The target was Immunity protein 50 from an unclassified Pseudomonas, possibly a single domain of it.

Target sequence: MNVVDMIDGNLFLKKLFPDGLAGPLYLGQFGLAGAGRFSMNIHTRQRPAIEVAKWGIYGKHYDVIVIELLGCGVRNVSIENWINADYAVFDFSKEGQDIRIAASGAEWAFEATVASFNFQRCSTYIDGEPEEH

Starting nanobody (VHH), numbered sequentially along the chain: QVQLVESGGGLVQAGGSLRLSCAASESTSSIVVMGWFRQAPGPEREFVATIVWSNGKTYYRNSVKGRFTISRDNAKNTVYLQMNNMKPEDTAVYYCAAEVRSSRRGKLPEIYWGQGTQVTVSS

Co-folded model of the target and the binder:
């Protein structure tokens, strides 16, 4: 099952990615709020299937799409060595009626079980310039 | 800077197999993912396969799933792409890519590209 199919309110995402999200997804931010609410931003370098006028031309004006999600029903959050955390590839999977979200890197890990999440909006940016490294 | 050295391209008959390799110049502690993209004449560069360096999880373009296998050798900083049952539509320049942790905190891993290796599948 593709992650797009797990996101509520996904009509725009299905227009962008009619075959789903295929490459790695990066967790940019995960935020916890009261009453089991949460936010998350995920980043993809995948080219969209449609042109979005305000974004311009993929590869010239942007090459990253940020997908902003809000959700509910967070339970069982586990974090190891958060001091080492940075952008990481993450996974979605179904666990019964819940969704497991997991990301990890060298010597750190994050996992949460959530009930649902909804698409809010996309934003775009151009990835950093090589000479600035 | 990460430098990527690709090898293994060439000419293969339809239904045949080819194995690409790509060695990275930097240690595994900086590499987040490695993978392969391809570009045929006309179409834009497209995703083929990636592997997450820390845990070995793999991702594939749907059209290659079941035919291509990505693997890694962490000790050699090397990624491999085994391409089986090749089709004429697999003809492209294949680029190795590495996404490396940025020295600037709070930035996506930075992507580095190899020079590309030609793969041609004859019918």
């Amino acid at each position: 099952m593709n992650v797009v199919d797990m996101i509520d309110g996904n009509l725009f995402l299905k227009k962008l990615f009619p075959d789903g999200l295929a490459g790695p997804l990066y967790l940019g931010q995960f935020g916890l709020a009261g009453a089991g609410r949460f936010s998350m931003n995920i980043h993809t370098r995948q080219r969209p299937a449609i042109e979005v006028a305000k974004w311009g031309i993929y590869g010239k004006h942007y090459d990253v799409i940020v997908i902003e999600l809000l959700g509910c029903g967070v339970r069982n959050v586990s974090i190891e060595n958060w001091i080492n955390a940075d952008y990481a590839v993450f996974d979605f999977s179904k666990e019964g009626q819940d969704i497991r979200i997991a990301a990890s890197g060298a010597e750190w890990a994050f996992e949460a079980t959530v009930a649902s999440f909804n698409f809010q909006r996309c934003s775009t940016y151009i990835d950093g310039e090589p000479e600035e490294h | 800077q990460v430098q990527l050295v690709e090898s293994g391209g060439g000419l293969v008959q339809a239904g045949g197999s080819l194995r690409l390799s790509c060695a990275a110049s930097e240690s595994t502690s900086s590499i987040v993912v490695m993978g392969w993209f391809r570009q045929a004449p006309g179409p834009e560069r497209e995703f083929v396969a990636t592997i997450v360096w820390s845990n070995g999880k793999t991702y594939y373009r749907n059209s290659v799933k079941g035919r291509f296998t990505i693997s890694r050798d962490n000790a050699k900083n090397t990624v491999y792409l085994q391409m089986n049952n090749m089709k004429p539509e697999d003809t492209a320049v294949y680029y190795c890519a590495a996404e490396v942790r940025s020295s600037r905190r709070g930035k996506l891993p930075e992507i580095y590209w190899g020079q590309g290796t030609q793969v041609t599948v004859s019918s």

All structures and binding outcomes described here were computed predictions, and none was measured in an experiment.

The first design introduced L108R into CDR3 of the binder. The original leucine lay against target residues Y26, H43, R45, V64 and Y87. With this mutation, the target was predicted to be held far more weakly, and the starting sequence remained the parent. The variant could not be placed on the target with confidence. Arginine probably suited the site poorly because it brought a long, charged side chain to a patch lined with rings and a valine, next to the target's own positive R45.

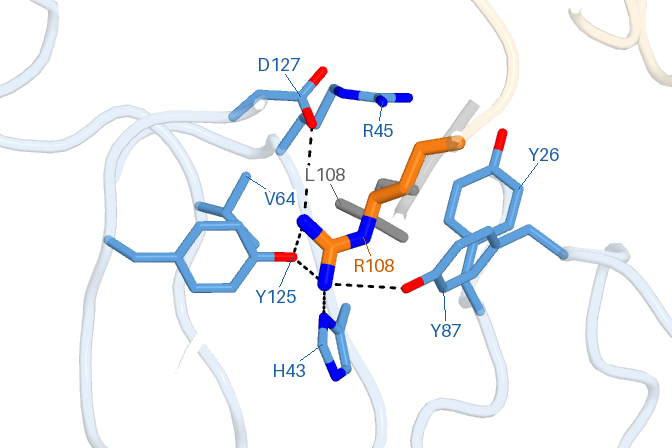
L108R beside target Y26, H43, R45, V64 and Y87, with the old side chain in gray, the new one in orange and target residues in blue. The close-ups each come from a single predicted structure, whose polar contacts are dashed; some don't hold up in repeat predictions, and the text doesn't count them.

The next design carried P109I, at the adjacent CDR3 position, where proline rested on target Y26 and formed a backbone hydrogen bond with target R45. In terms of predicted binding, this was a large step backward from the parent, and it was discarded. No reliable complex emerged. Isoleucine is also nonpolar, so the loss may have reflected the proline ring, which restricts the backbone and could have held the loop in position for both contacts.

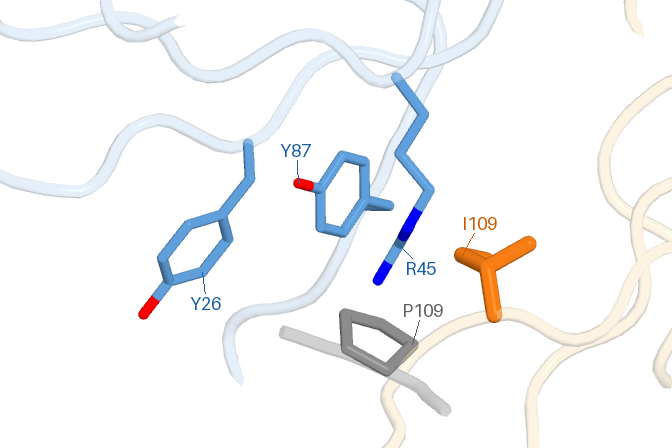
P109I with target Y26, R45 and Y87.

L108Y placed an aromatic ring where the binder's leucine met the target patch around Y26, H43 and Y87. Of the two, the parent was by far the better predicted binder and was kept. The position of the variant on the target was uncertain, but a broad, rigid tyrosine was plausibly too large for the space that leucine had occupied.

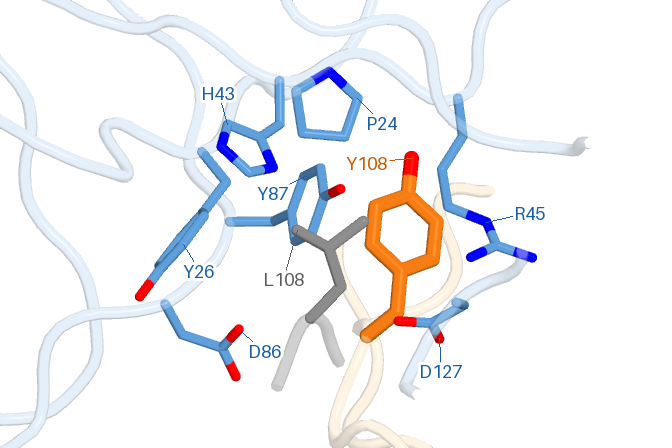
L108Y among target Y26, H43, R45, Y87 and D127.

L108N exchanged the same leucine, with its contacts to the target's rings and V64, for an amide of similar size. The variant was expected to bind much more weakly than the parent and was set aside. It too lacked a dependable binding geometry. Since bulk could hardly be the cause, the result suggested that the patch required a nonpolar partner. An amide sheltered from water pays a penalty unless it finds new hydrogen bonds.

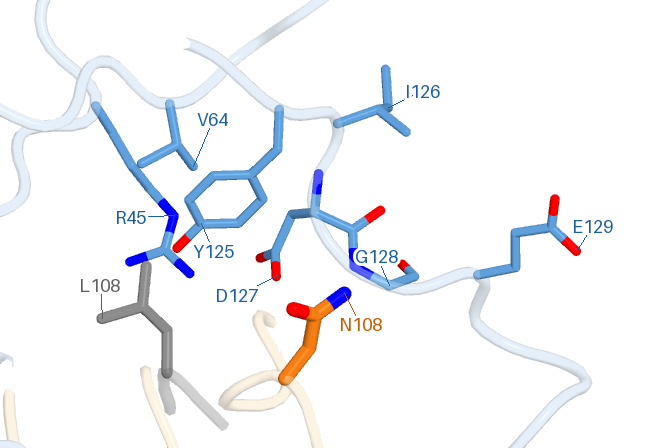
L108N, overlaid on the parent's pose, near target R45, V64, Y125 and D127.

L108I replaced the leucine facing target Y26, H43, R45, V64 and Y87 with its isomer, which branches closer to the backbone. The isoleucine form of the binder was predicted to grip the target more tightly, and it became the parent. I108 touched the same target residues, and the binder's I111 now also leaned on target R45. With size and nonpolar character preserved, the gain probably came from shape, the altered branching seating this stretch of CDR3 more snugly.

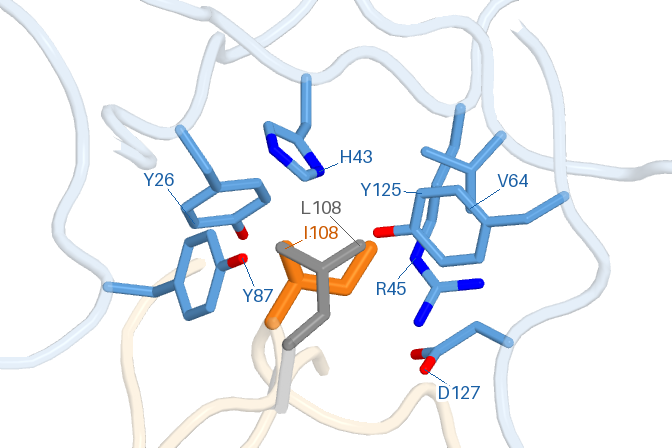
L108I with target Y26, H43, R45, V64 and Y87.

G106Y and I111H were then introduced together in CDR3. In the parent, the backbone of G106 was hydrogen bonded to target D86, and I111 lay against target R45. With both mutations adopted, the target was predicted to be held about equally tightly, so neither was carried forward. Y106 kept the backbone bond and added packing against target A85, D86 and Y87, while H111 stayed in contact with R45. The binder's K107 gained a salt bridge with target D127, but its R105 lost a hydrogen bond to the backbone of target A85. These changes may have offset one another, and the effect of each mutation could not be separated.

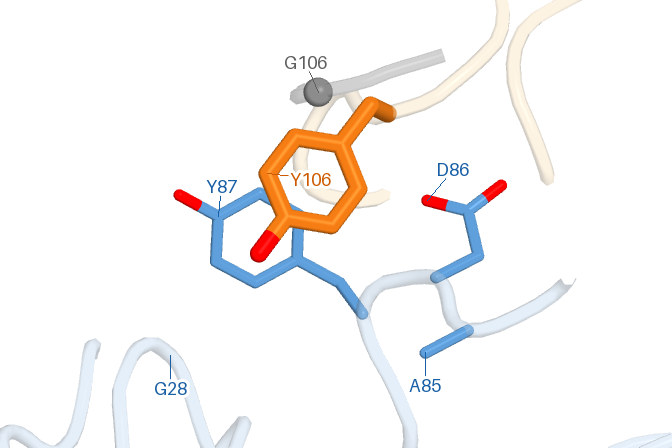
G106Y with target A85, D86 and Y87.

I111R substituted a positively charged residue for the binder isoleucine that touched target R45. For predicted binding, this was an improvement, and the variant became the new parent. R111 still packed against R45, although this brought like charges close together. Elsewhere, the binder's V32 gained contact with target Y26, while its E99 ceased to pack against that ring. Arginines can stack through their flat guanidinium groups, and E99, the salt-bridge partner of R45, may have tempered the repulsion. The contacts did not clearly account for the gain, however.

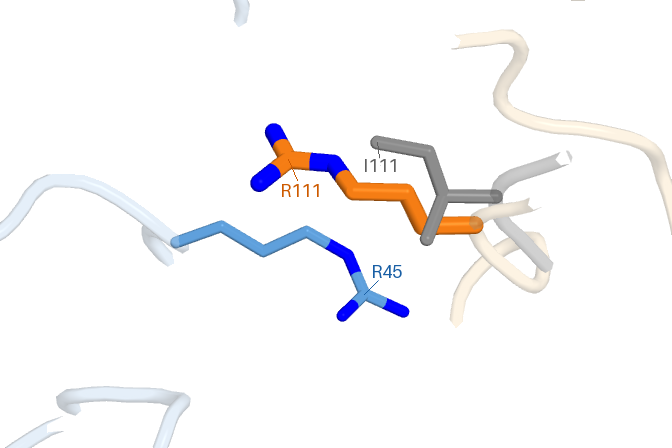
I111R beside target R45.

The following design combined V100I and E110P, both in CDR3. The binder's V100 had no persistent contact with the target, and its E110 only grazed target R45. Between parent and double mutant, the better predicted binder was the mutant, and both mutations were retained. I100 still made no consistent contact, whereas P110 and the binder's Y112 both settled against target P130. Binder R101 recovered the salt bridge with target D86 seen in the starting design, and binder N62 lost its hydrogen bond and packing with target D19. A second proline beside P109 may have stiffened the loop while offering a nonpolar surface to P130. An indirect contribution from I100 remained possible, since neither mutation was tested alone.

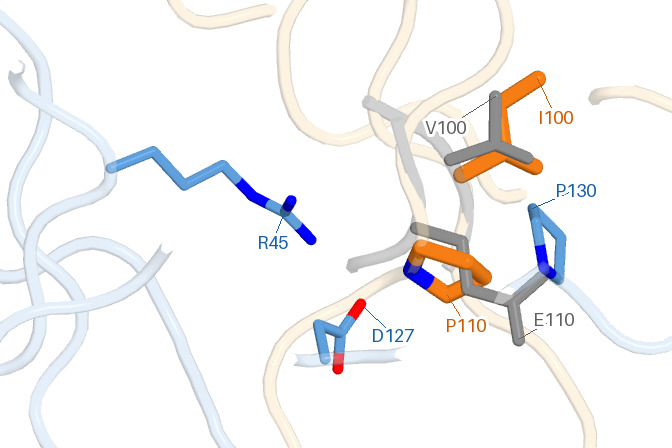
E110P and V100I, with target R45, D127 and P130.

V33L in CDR1 was paired with I108Y in CDR3. The valine rested on target P24, and the isoleucine occupied the patch formed by target Y26, H43, R45, V64 and Y87, by now also reaching D127. The variant was expected to show far weaker binding than the parent and was not pursued. No well-defined complex was obtained. The result agreed with the earlier behaviour of tyrosine at position 108, but this design alone could not apportion the loss between its mutations.

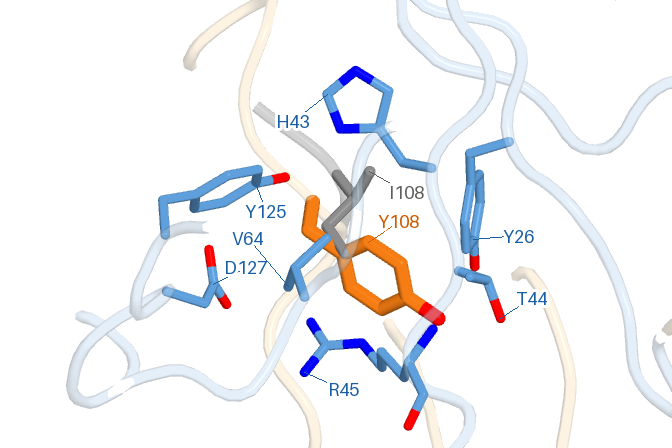
I108Y, superimposed on the parent's pose, with target Y26, H43, R45, V64 and D127.

V33L was then examined by itself, lengthening the binder side chain that met target P24. This form was predicted to grip the target far less tightly, and valine was kept. L33 still touched P24, but the neighbouring binder residue V32 lost its contact with target Y26. The longer side chain may have nudged CDR1 away from the surface. V33L was thus enough to cause a large predicted loss without any change at position 108.

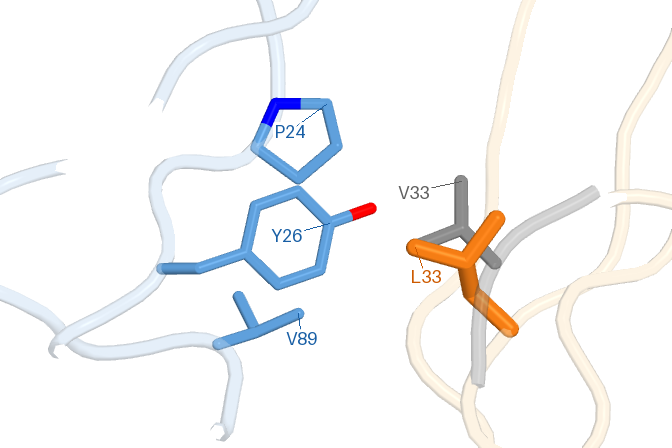
V33L with target P24, Y26 and V89.

R105K and P110Y were made together in CDR3. The parent's R105 formed a hydrogen bond with the backbone of target A85, and its P110 sat against target P130. With this pair in place, the target was predicted to be held much more weakly, and the parent stood. The variant's placement was too uncertain for its contacts to be read. Lysine preserves the charge of arginine but has less reach and fewer hydrogen-bond donors, while tyrosine removes the backbone constraint of proline and adds bulk. Either could have been responsible.

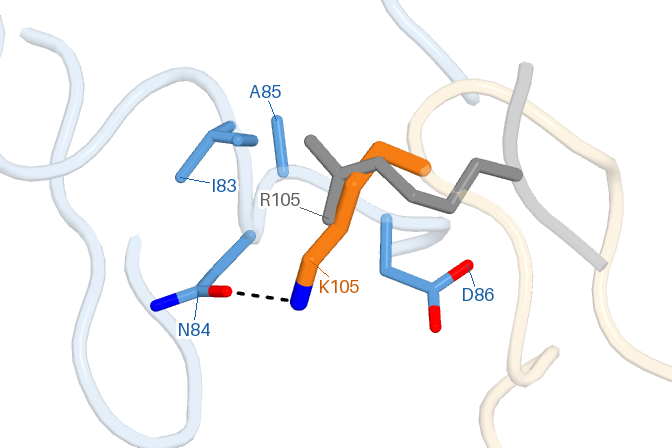
R105K near target I83, N84, A85 and D86.

I108L and R111I restored the starting residues at two binder positions, where I108 filled the patch around target Y26 and R111 lay alongside target R45. In predicted binding, the pair was a step backward and was rejected. L108 kept the other contacts of the isoleucine but did not reach target D127, and I111 still touched R45. Binder E99 resumed packing on target Y26, while binder P110 lost target P130. The loop appeared to have shifted, and the outcome was consistent with the separate gains predicted earlier for L108I and I111R.

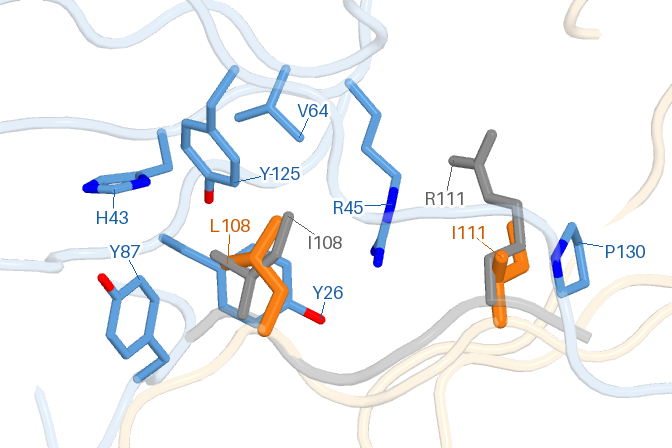
I108L and R111I with target Y26, H43, R45, V64, Y87 and P130.

I108R tested arginine in the current parent, replacing the binder isoleucine that contacted target Y26, H43, R45, V64, Y87 and D127. Of the two, the parent was much the stronger predicted binder and was retained. R108 still touched H43 and Y87, and it formed a hydrogen bond with target Y125 and a salt bridge with D127, but it no longer packed on Y26, R45 or V64. The new polar interactions apparently could not repay that loss. Like the other substitutions at this position, it pointed to a need for a compact, branched hydrocarbon side chain.

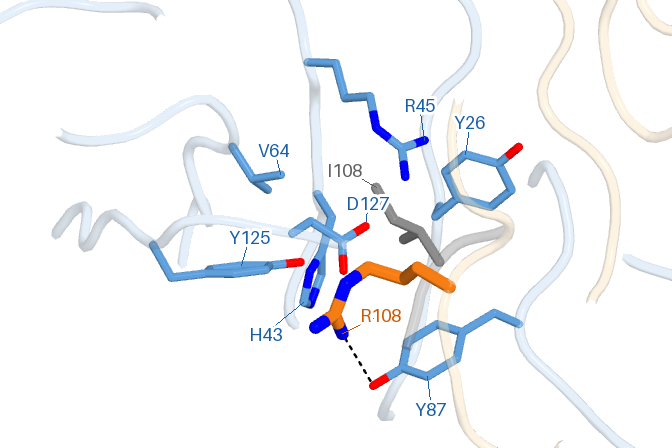
I108R with target Y26, H43, R45, V64, Y87, Y125 and D127.

V52E placed an acidic residue in CDR2, where the binder's valine lay against target V89. The variant was expected to bind on a par with the parent and was not adopted. E52 touched both V89 and target P24, and binder N62 regained its hydrogen bond to target D19. The methylene groups of glutamate may have supplied the nonpolar contact while its charged end remained accessible to water, which would explain the tolerance at this position.

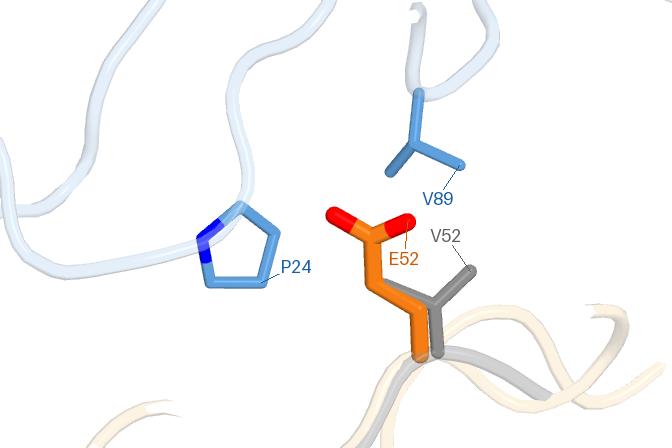
V52E with target P24 and V89.

Y112W enlarged the binder's aromatic residue in CDR3 that packed against target P130. The tryptophan form was predicted to grip the target about as tightly as the parent, so tyrosine was kept. W112 made the same contact and gained no other. Aromatic rings pair well with proline, and tyrosine probably already covered what this residue near the target's C-terminus had to offer.

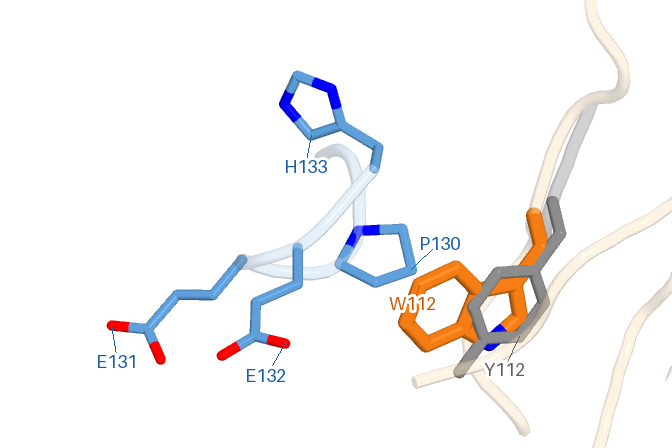
Y112W near target P130, E131, E132 and H133.

G106F added a phenyl side chain to the binder glycine whose backbone was hydrogen bonded to target D86. With this mutation, the target was predicted to be held far more weakly, and the glycine was retained. No trustworthy arrangement of the complex was found. Bulk alone was an inadequate explanation, since tyrosine had been accommodated here alongside I111H in an earlier parent. The missing hydroxyl or the intervening changes to CDR3 might have mattered, but the cause remained unresolved.

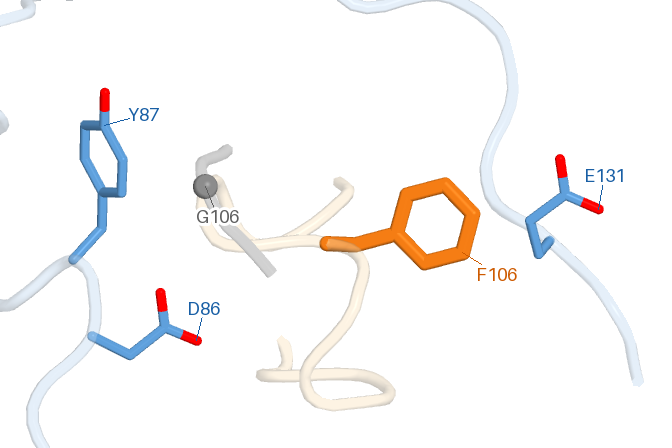
G106F, laid over the parent's pose, with target D86, Y87 and E131.

R111Y replaced the binder arginine lying against target R45 with an aromatic residue, removing the close approach of like charges. In terms of predicted binding, this was a large step backward, and the parent was unchanged. The variant had no convincing position on the target. Isoleucine, arginine and, in a double mutant, histidine had all been accommodated at this site, so positive charge was not essential. The long, rigid ring system of tyrosine may simply have fitted poorly beside R45.

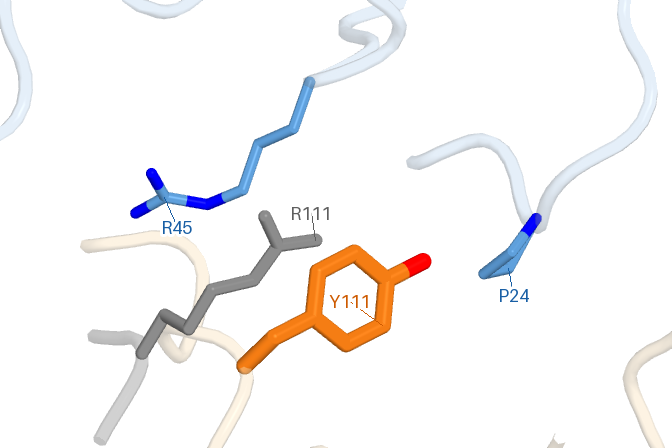
R111Y with target P24 and R45.

The best design overall was therefore the one carrying V100I, L108I, E110P and I111R, all in CDR3. It was predicted to bind far better than the starting nanobody, and its interface was modelled with confidence.

Final sequence: QVQLVESGGGLVQAGGSLRLSCAASESTSSIVVMGWFRQAPGPEREFVATIVWSNGKTYYRNSVKGRFTISRDNAKNTVYLQMNNMKPEDTAVYYCAAEIRSSRRGKIPPRYWGQGTQVTVSS

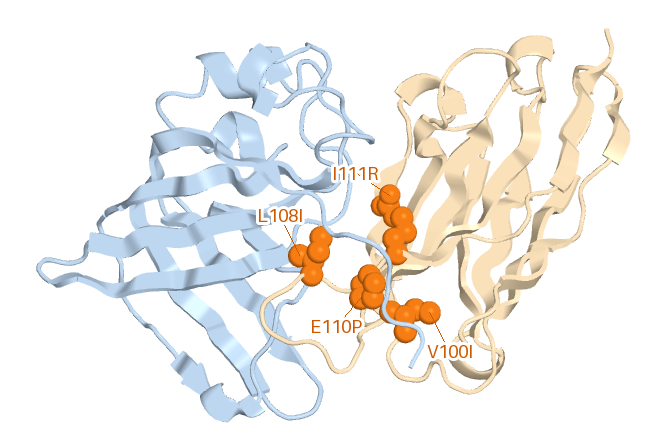
The complete final complex, with the target in pale blue, the binder in pale orange and the side chains that differ from the start as orange spheres.

Taken together, the predictions favored a binder anchored by CDR3 on the target patch of Y26, H43, R45, V64 and Y87. Binder position 108 called for a branched aliphatic residue, with isoleucine preferred to leucine. Proline was favored at 109, where it touched Y26 and its backbone bonded to R45, and arginine was the best residue tried at 111, despite the neighbouring charge. Target P130 was served by binder P110, introduced together with I100, and by either tyrosine or tryptophan at 112. In CDR1, the small valine at 33 was preferred against target P24, whereas position 52 in CDR2 accepted valine or glutamate.

Around this core, the modelled interface included polar links from binder E99 to target Y26 and R45, R101 to D86 and Y87, R105 to A85, the G106 backbone to D86, N55 to D91 and E44 to R47. Binder F47 and Y59 covered the target loop from A22 to P24. The importance of most of these contacts went untested. The predictions argued against arginine, asparagine or tyrosine at binder position 108, even where a new salt bridge formed, and against leucine at 33, isoleucine at 109, phenylalanine at 106, tyrosine at 111 and the combination of R105K with P110Y.